# Mutating a nanobody against a peptidase inhibitor I78 family protein

The nanobody covered a patch of helix, strand and loop on its target, a peptidase inhibitor I78 family protein from Pseudomonadaceae. There, nonpolar proline, leucine and valine residues lay among threonines and charged side chains. All structures and binding changes here were computed from predicted interfaces, and none was measured.

Target sequence: MHVSAKHLWAILAVSSLGACSSPPPATHSPSLQGCNAEAVHSMIGKTATPALLEKARELAGAQRARVLRPNDVVTLEYDSQRLNLHTDEELTIERIHCG

Starting nanobody: QVQLQESGGGLVQPGGSLRLSCAASGFTFSKYSMYWVRQAPEKGLEWVSVIIGKKGKTYYADSVKGRFTVSRDNAKNTLYLQMNSLKPEDAAQYYCAKGYFSEDDNENAVRGQGTQVTVSS

Modelled complex:
């Protein structure tokens, strides 16, 4: 009677540590134009204080930002690196775009 | 012409109080949001406070919230800033502004010559 040797194979399943691939950074997603208005779309309905405008510029990856109220005199020149926050007279954000 | 004249600055000890005034002329004062901004030596302009239009809602920079109060008297065309619990880091030239004023956007703003606030022991 031949006795079979019992071999316990201890599989060292080291959890792959790198497989959780770095999630892409979500806070700064620069567009091809250097301005990503979609990154700050959730700011519609908020008050465009100077603090919020600076935050919006940073999150959109823009070089410049401005608030456009109904009666503001503004340049017509397109600027792909500028974030525009269109507001009412009470600074409530109604529309956001680059240009 | 839009004209703004700040006053009420001076020397005060830490923890002290000052009230700044801004006399306005040349526009319908009550219709416009009014801003306080400040500039310390060798630093850029910093937004301090805004009082918005007809409804008079107020907003403050985090650095001054709870210590400063912006108000306006539309009958006198005057903007005020009550500054309490003053700290050395509040020392700056203070300006009032008509029109949106931030570090990123001040193209359409008009400001006065400012008033100096000095905080020292």
């Amino acid at each position: 009677m031949h006795v079979s040797a019992k071999h316990l194979w201890a599989i060292l399943a080291v959890s792959s540590l790198g497989a959780c691939s770095s999630p892409p950074p979500a806070t700064h997603s620069p567009s091809l134009q250097g301005c990503n208005a979609e990154a700050v779309h959730s700011m519609i309905g908020k008050t465009a204080t100077p603090a919020l405008l600076e935050k919006a510029r940073e999150l959109a990856g823009a070089q410049r930002a401005r608030v456009l109220r109904p009666n503001d005199v503004v340049t017509l020149e397109y600027d792909s690196q500028r974030l525009n926050l269109h507001t009412d007279e009470e600074l409530t954000i109604e529309r956001i775009h680059c240009g | 012409q839009v004209q703004l004249q700040e006053s009420g600055g001076g020397l005060v000890q830490p923890g002290g109080s000052l009230r700044l005034s801004c006399a306005a002329s040349g526009f319908t004062f009550s219709k416009y949001s009014m801003y306080w901004v400040r500039q310390a030596p060798e630093k850029g302009l910093e937004w301090v406070s805004v009082i918005i239009g007809k409804k008079g809602k107020t907003y403050y920079a985090d650095s001054v919230k709870g210590r400063f109060t912006v108000s306006r008297d539309n009958a006198k065309n005057t903007l005020y800033l009550q500054m309490n619990s003053l700290k050395p880091e509040d020392a700056a030239q203070y300006y009032c502004a008509k029109g949106y004023f931030s570090e990123d956007d001040n193209e359409n703003a008009v400001r006065g010559q400012g008033t100096q606030v000095t905080v020292s022991s």

Residues are numbered sequentially along each chain, not by an antibody scheme. Each step mutated the incumbent, the best nanobody so far, in its binding loops, CDR1 to CDR3.

## 1. Positions 100, 104 and 105

The first step put methionine in place of Tyr100, asparagine in place of Asp104 and tryptophan in place of Asp105. Tyr100 had hydrogen-bonded to the target backbone at Ala48 and Thr49 and nestled against Ala48, Pro50, Leu53, Val67 and Leu91. Asp104 had formed a salt bridge with target Arg57, while Asp105 touched target Arg66 and hydrogen-bonded to the Val67 backbone.

By the model's reckoning, the variant was a far weaker binder than the incumbent. It could not be placed reliably, and no single mutation could be blamed.

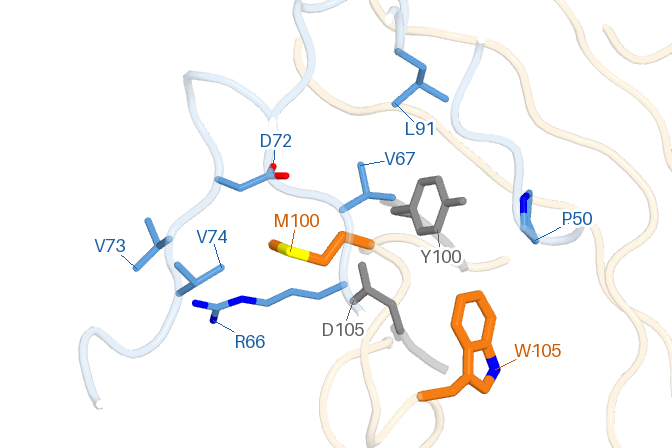
Methionine at 100 and tryptophan at 105 near target Pro50, Arg66 and Val67, with old side chains gray, new ones orange and target residues blue. Each close-up shows one of several predicted models, with close polar atoms joined by dashes; only those that persist from model to model count as bonds in the text.

## 2. Position 105

Phenylalanine went in place of Asp105, the neighbor of target Arg66 and Val67. The predicted verdict was a loss. The ring touched Arg66 but could not hydrogen-bond to Val67, which probably outweighed new contacts between binder Asn108 and target Asp72 and Val73.

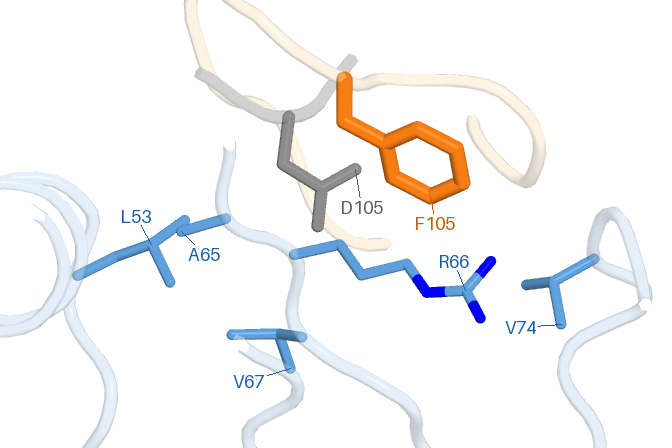
Phenylalanine in place of Asp105, beside target Arg66 and Val67.

## 3. Position 100

Tryptophan was tried in place of Tyr100, which had reached both the target's backbone and its nonpolar cluster. This was expected to weaken binding. No dependable pose emerged, though the larger ring, lacking a hydroxyl, may have suited the site poorly.

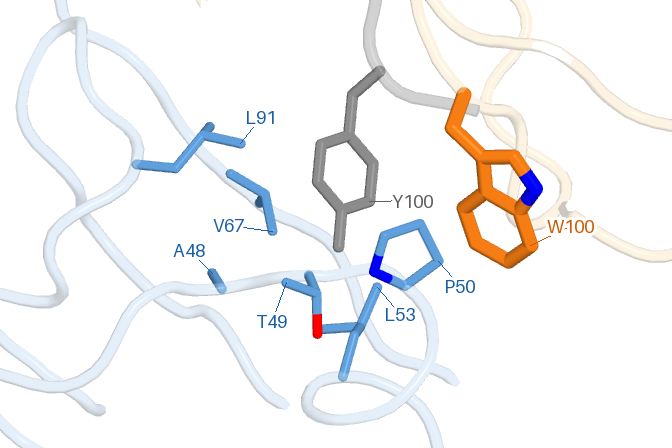
Tryptophan in place of Tyr100, laid onto the earlier pose among target Ala48, Thr49 and Leu53.

## 4. Position 59

Methionine went in place of Tyr59, which had rested on target Thr47 and Thr49 and hydrogen-bonded to Thr47. The variant was predicted to bind less tightly than the incumbent. Methionine touched both threonines but lost the bond, suggesting that the tyrosine hydroxyl mattered.

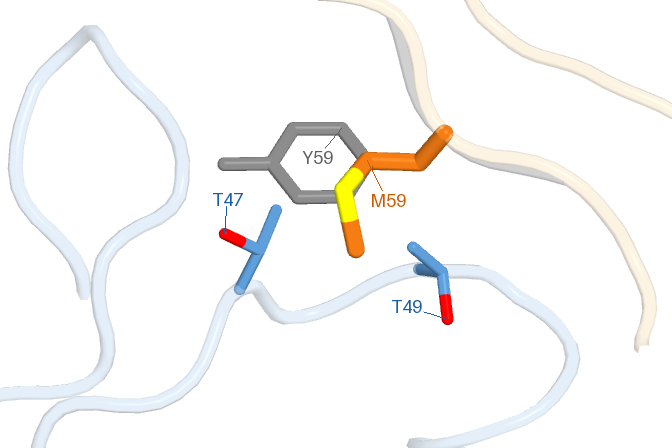
Methionine in place of Tyr59 near target Thr47 and Thr49, with the old binder laid onto the new pose.

## 5. Positions 52, 59 and 105

This step put valine in place of Ile52, proline in place of Tyr59 and isoleucine in place of Asp105. Ile52 had leaned on target Glu90 and Leu91; the others had bonded to target Thr47 and Val67. The model judged the variant a far weaker binder. Its pose was uncertain, but removing two hydrogen-bonding side chains plausibly contributed.

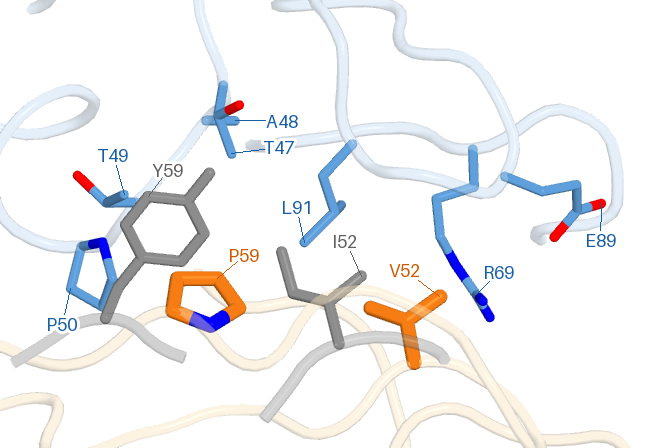
Proline at 59 and valine at 52, with target Thr47, Thr49 and Leu91.

## 6. Positions 35, 101 and 105

Phenylalanine went in place of Tyr35, tryptophan in place of Phe101 and isoleucine in place of Asp105. Tyr35 had pressed on target Pro50, Phe101 had grazed it, and Asp105 had bonded to target Val67. The computed result was a loss. Without a trustworthy pose, contacts could not explain it.

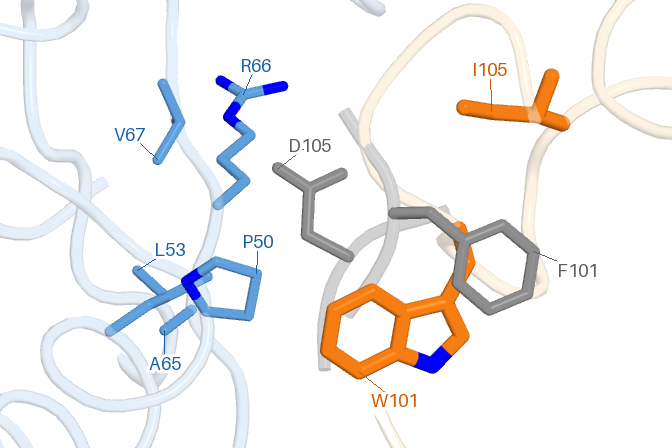
Isoleucine at 105 and tryptophan at 101, laid onto the earlier pose near target Pro50, Arg66 and Val67.

## 7. Positions 33, 35 and 104

Next came proline in place of Ser33, tryptophan in place of Tyr35 and serine in place of Asp104. Ser33 had lacked a steady contact, Tyr35 had touched target Pro50, and Asp104 had paired with target Arg57 while lying near the like-charged Glu54.

The combination was expected to improve binding, and it became the incumbent. Pro33 and Trp35 both reached target Leu91, Trp35 kept Pro50, and Ser104 made no lasting contact. Added nonpolar packing or relief of charge repulsion may have helped, but neither was isolated.

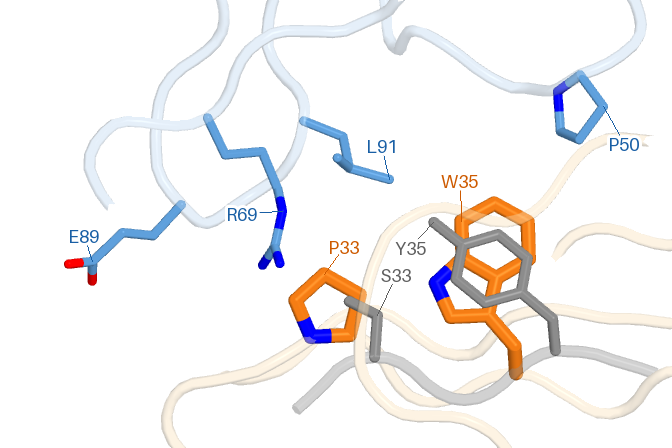
Tryptophan at 35 and proline at 33, with target Pro50 and Leu91.

## 8. Position 32

Asparagine went in place of Tyr32, which had only brushed target Arg69. The variant was predicted to bind more tightly and was carried forward. Asn32 touched Arg69 just as lightly, so the contacts did not explain the gain.

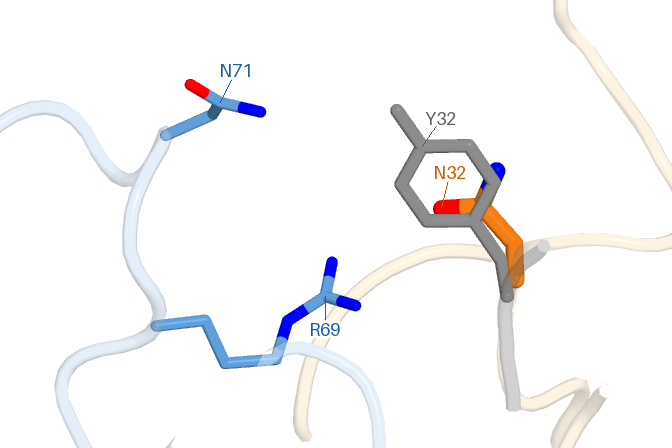
Asparagine in place of Tyr32, near target Arg69 and Asn71.

## 9. Positions 59 and 102

Isoleucine in place of Tyr59, the partner of target Thr47 and Thr49, came with glycine in place of Ser102, which had rested on target Pro50. In the model's estimation, this was a far weaker binder. Both new residues merely skimmed those partners, while binder Trp35 lost target Leu91 and binder Asp105 lost its backbone bond. The loosening apparently spread beyond the mutated sites.

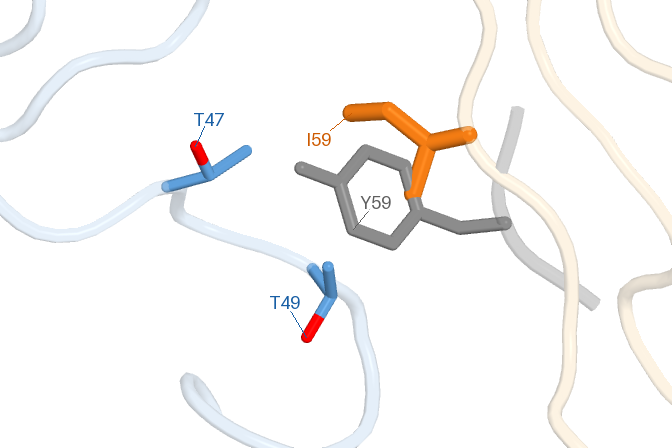
Isoleucine in place of Tyr59, beside target Thr47 and Thr49.

## 10. Positions 59, 100 and 105

This step put leucine in place of Tyr59, phenylalanine in place of Tyr100 and methionine in place of Asp105. Together, the old residues had hydrogen-bonded to target Thr47, Ala48, Thr49 and Val67. The modelled verdict was a loss. Much of the packing survived, but those bonds vanished, as did binder Trp35's contact with target Leu91. A new bond from binder Asn32 to target Arg69 seemingly could not compensate.

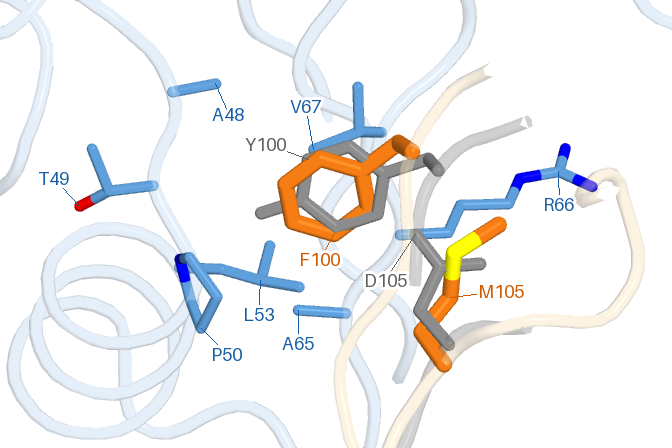
Phenylalanine at 100 and methionine at 105, with target Ala48, Thr49, Arg66 and Val67.

## 11. Positions 52 and 106

Threonine went in place of Ile52, which had touched target Glu90 and Leu91, and aspartate in place of Asn106, which had no regular partner. The pair was expected to leave binding about as it was, and the incumbent stayed. Thr52 and Trp35 lost target Leu91, but the binder backbone at Gly53 and Lys55 bonded to target Glu90, and binder Pro33 met target Glu89. Gains and losses may have cancelled.

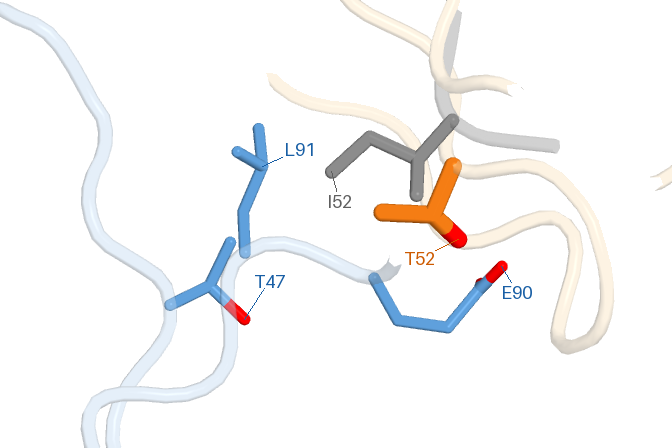
Threonine in place of Ile52, near target Glu90 and Leu91.

## 12. Positions 54 and 105

Asparagine in place of Lys54, which had grazed target Glu90, accompanied leucine in place of Asp105, which had bonded to target Val67. The variant was predicted to bind less tightly. Leu105 kept target Arg66 without the Val67 bond, and binder Ser102 lost target Pro50. The missing bond echoed step 2 and was a likely contributor.

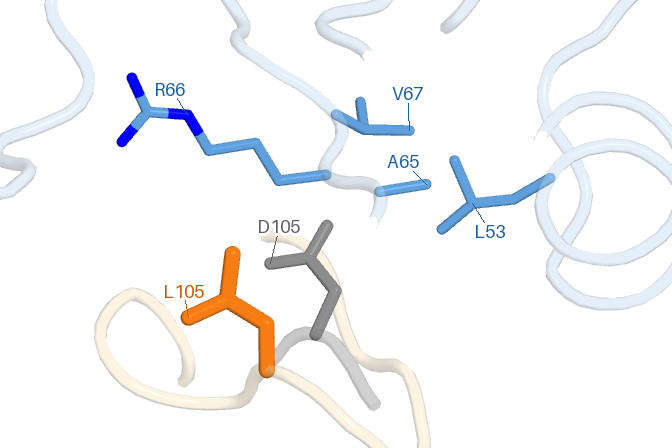
Leucine in place of Asp105, beside target Arg66 and Val67.

## 13. Positions 104, 105 and 108

Valine went in place of Ser104, threonine in place of Asp105 and tyrosine in place of Asn108. On the target, the old residues had respectively brushed Ala65, bonded to Val67 and rested on Asp72. By the model's reckoning, the variant was weaker. Val104 had no steady partner, Tyr108 made only glancing contacts, and binder Ser102 lost target Pro50. Thr105, although polar, missed the backbone bond, perhaps for lack of reach.

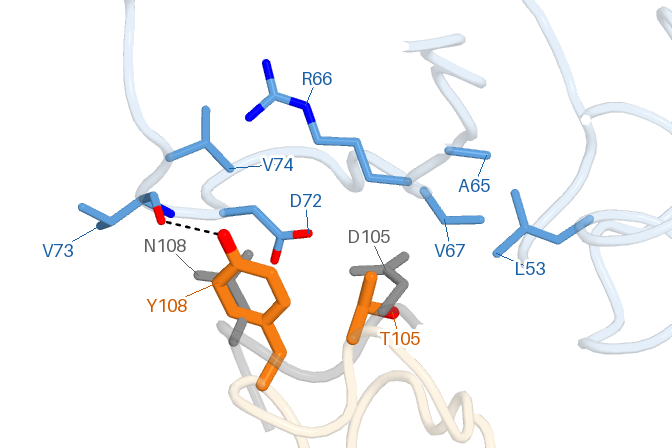
Threonine at 105 and tyrosine at 108, with target Arg66, Val67, Asp72 and Val73.

## 14. Positions 35 and 105

Tyrosine returned in place of Trp35, which had touched target Pro50 and Leu91, and glutamine went in place of Asp105, the partner of target Arg66 and Val67. The predicted verdict was a gain, making this the incumbent. Tyr35 only grazed Leu91, whereas Gln105 kept Arg66 and the backbone bond while adding packing against Val67. A longer side chain ending in an amide plausibly served both purposes, though neither mutation was tested alone.

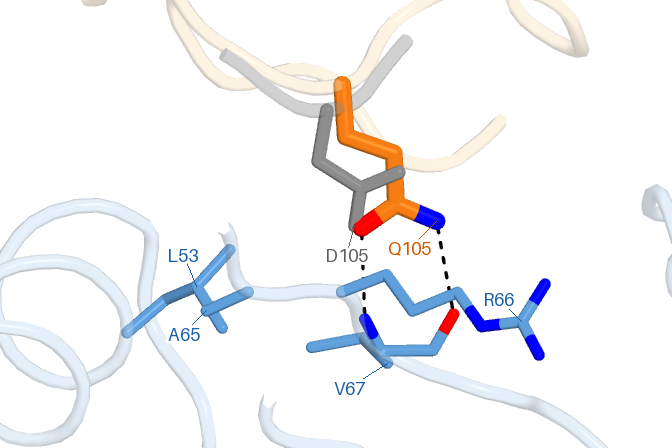
Glutamine in place of Asp105, beside target Arg66 and Val67.

## 15. Positions 33, 52 and 101

This step put aspartate in place of Pro33, glutamate in place of Ile52 and tryptophan in place of Phe101. Pro33 had brushed target Arg69 and Glu89, Ile52 had leaned on target Glu90 and Leu91, and Phe101 had grazed target Pro50.

The mutations were expected to weaken binding greatly. Both acids formed salt bridges with target Arg69, but Asp33 lay near the like-charged target Asp72, the pose shifted, and binder Tyr59 lost both target threonines. The new charge pairs may have drawn the nanobody out of position.

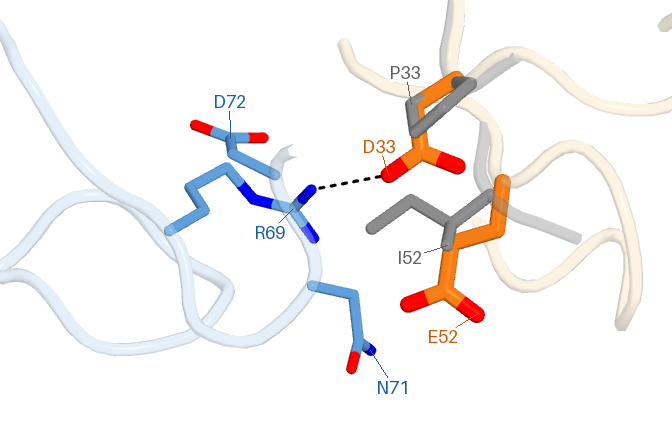
Glutamate at 52 and aspartate at 33 near target Arg69 and Asp72, with the old binder laid onto the new pose.

## 16. Positions 53 and 108

Arginine went in place of Gly53, which had skimmed target Glu90, and proline in place of Asn108, which had bonded to the backbone of target Val73. The variant was predicted to bind far less tightly. Arg53 formed a salt bridge with Glu90 and binder Tyr35 regained target Pro50, but Pro108 held no steady contact. Binder Tyr100 also lost target Leu91, and binder Gln105 lost target Val67, possibly because proline's rigid backbone disturbed CDR3.

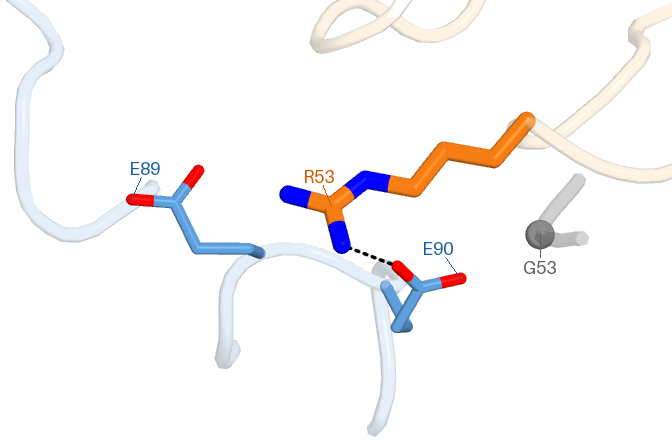
Arginine in place of Gly53, near target Glu89 and Glu90.

## What the target wants from a binder

The best design came from step 14 and was predicted to bind far better than the start, with a confidently modelled interface. It differed from the start by Asn32, Pro33, Ser104 and Gln105.

Final nanobody: QVQLQESGGGLVQPGGSLRLSCAASGFTFSKNPMYWVRQAPEKGLEWVSVIIGKKGKTYYADSVKGRFTVSRDNAKNTLYLQMNSLKPEDAAQYYCAKGYFSESQNENAVRGQGTQVTVSS

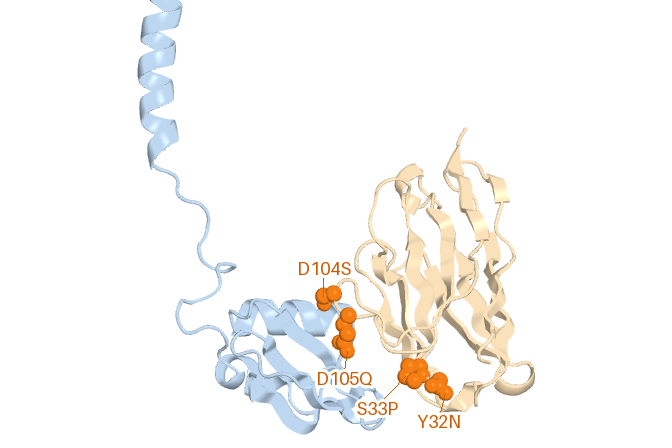
The final complex, with the target pale blue, the binder pale orange and side chains that differ from the start as orange spheres.

The predictions favored side chains that combined packing with hydrogen bonding: tyrosine at 100 for the target's nonpolar cluster and its Ala48 and Thr49 backbone, tyrosine at 59 for target Thr47, and glutamine at 105 for target Val67. Around these, binder Trp47 and Ser102 covered target Pro50, and binder Asn108 bonded to target Val73. Isoleucine at 52 met target Glu90 and Leu91, though threonine appeared tolerable. Asparagine was preferred at 32 for unclear reasons, while proline at 33 and serine at 104 were supported only in combination.

The predictions disfavored replacing the tyrosine at 59 or 100, or putting a nonpolar residue at 105. Combinations containing glycine at 102, proline at 108 or acids at 33 and 52 also fared poorly, and new salt bridges did not rescue variants that lost established hydrogen bonds and packing.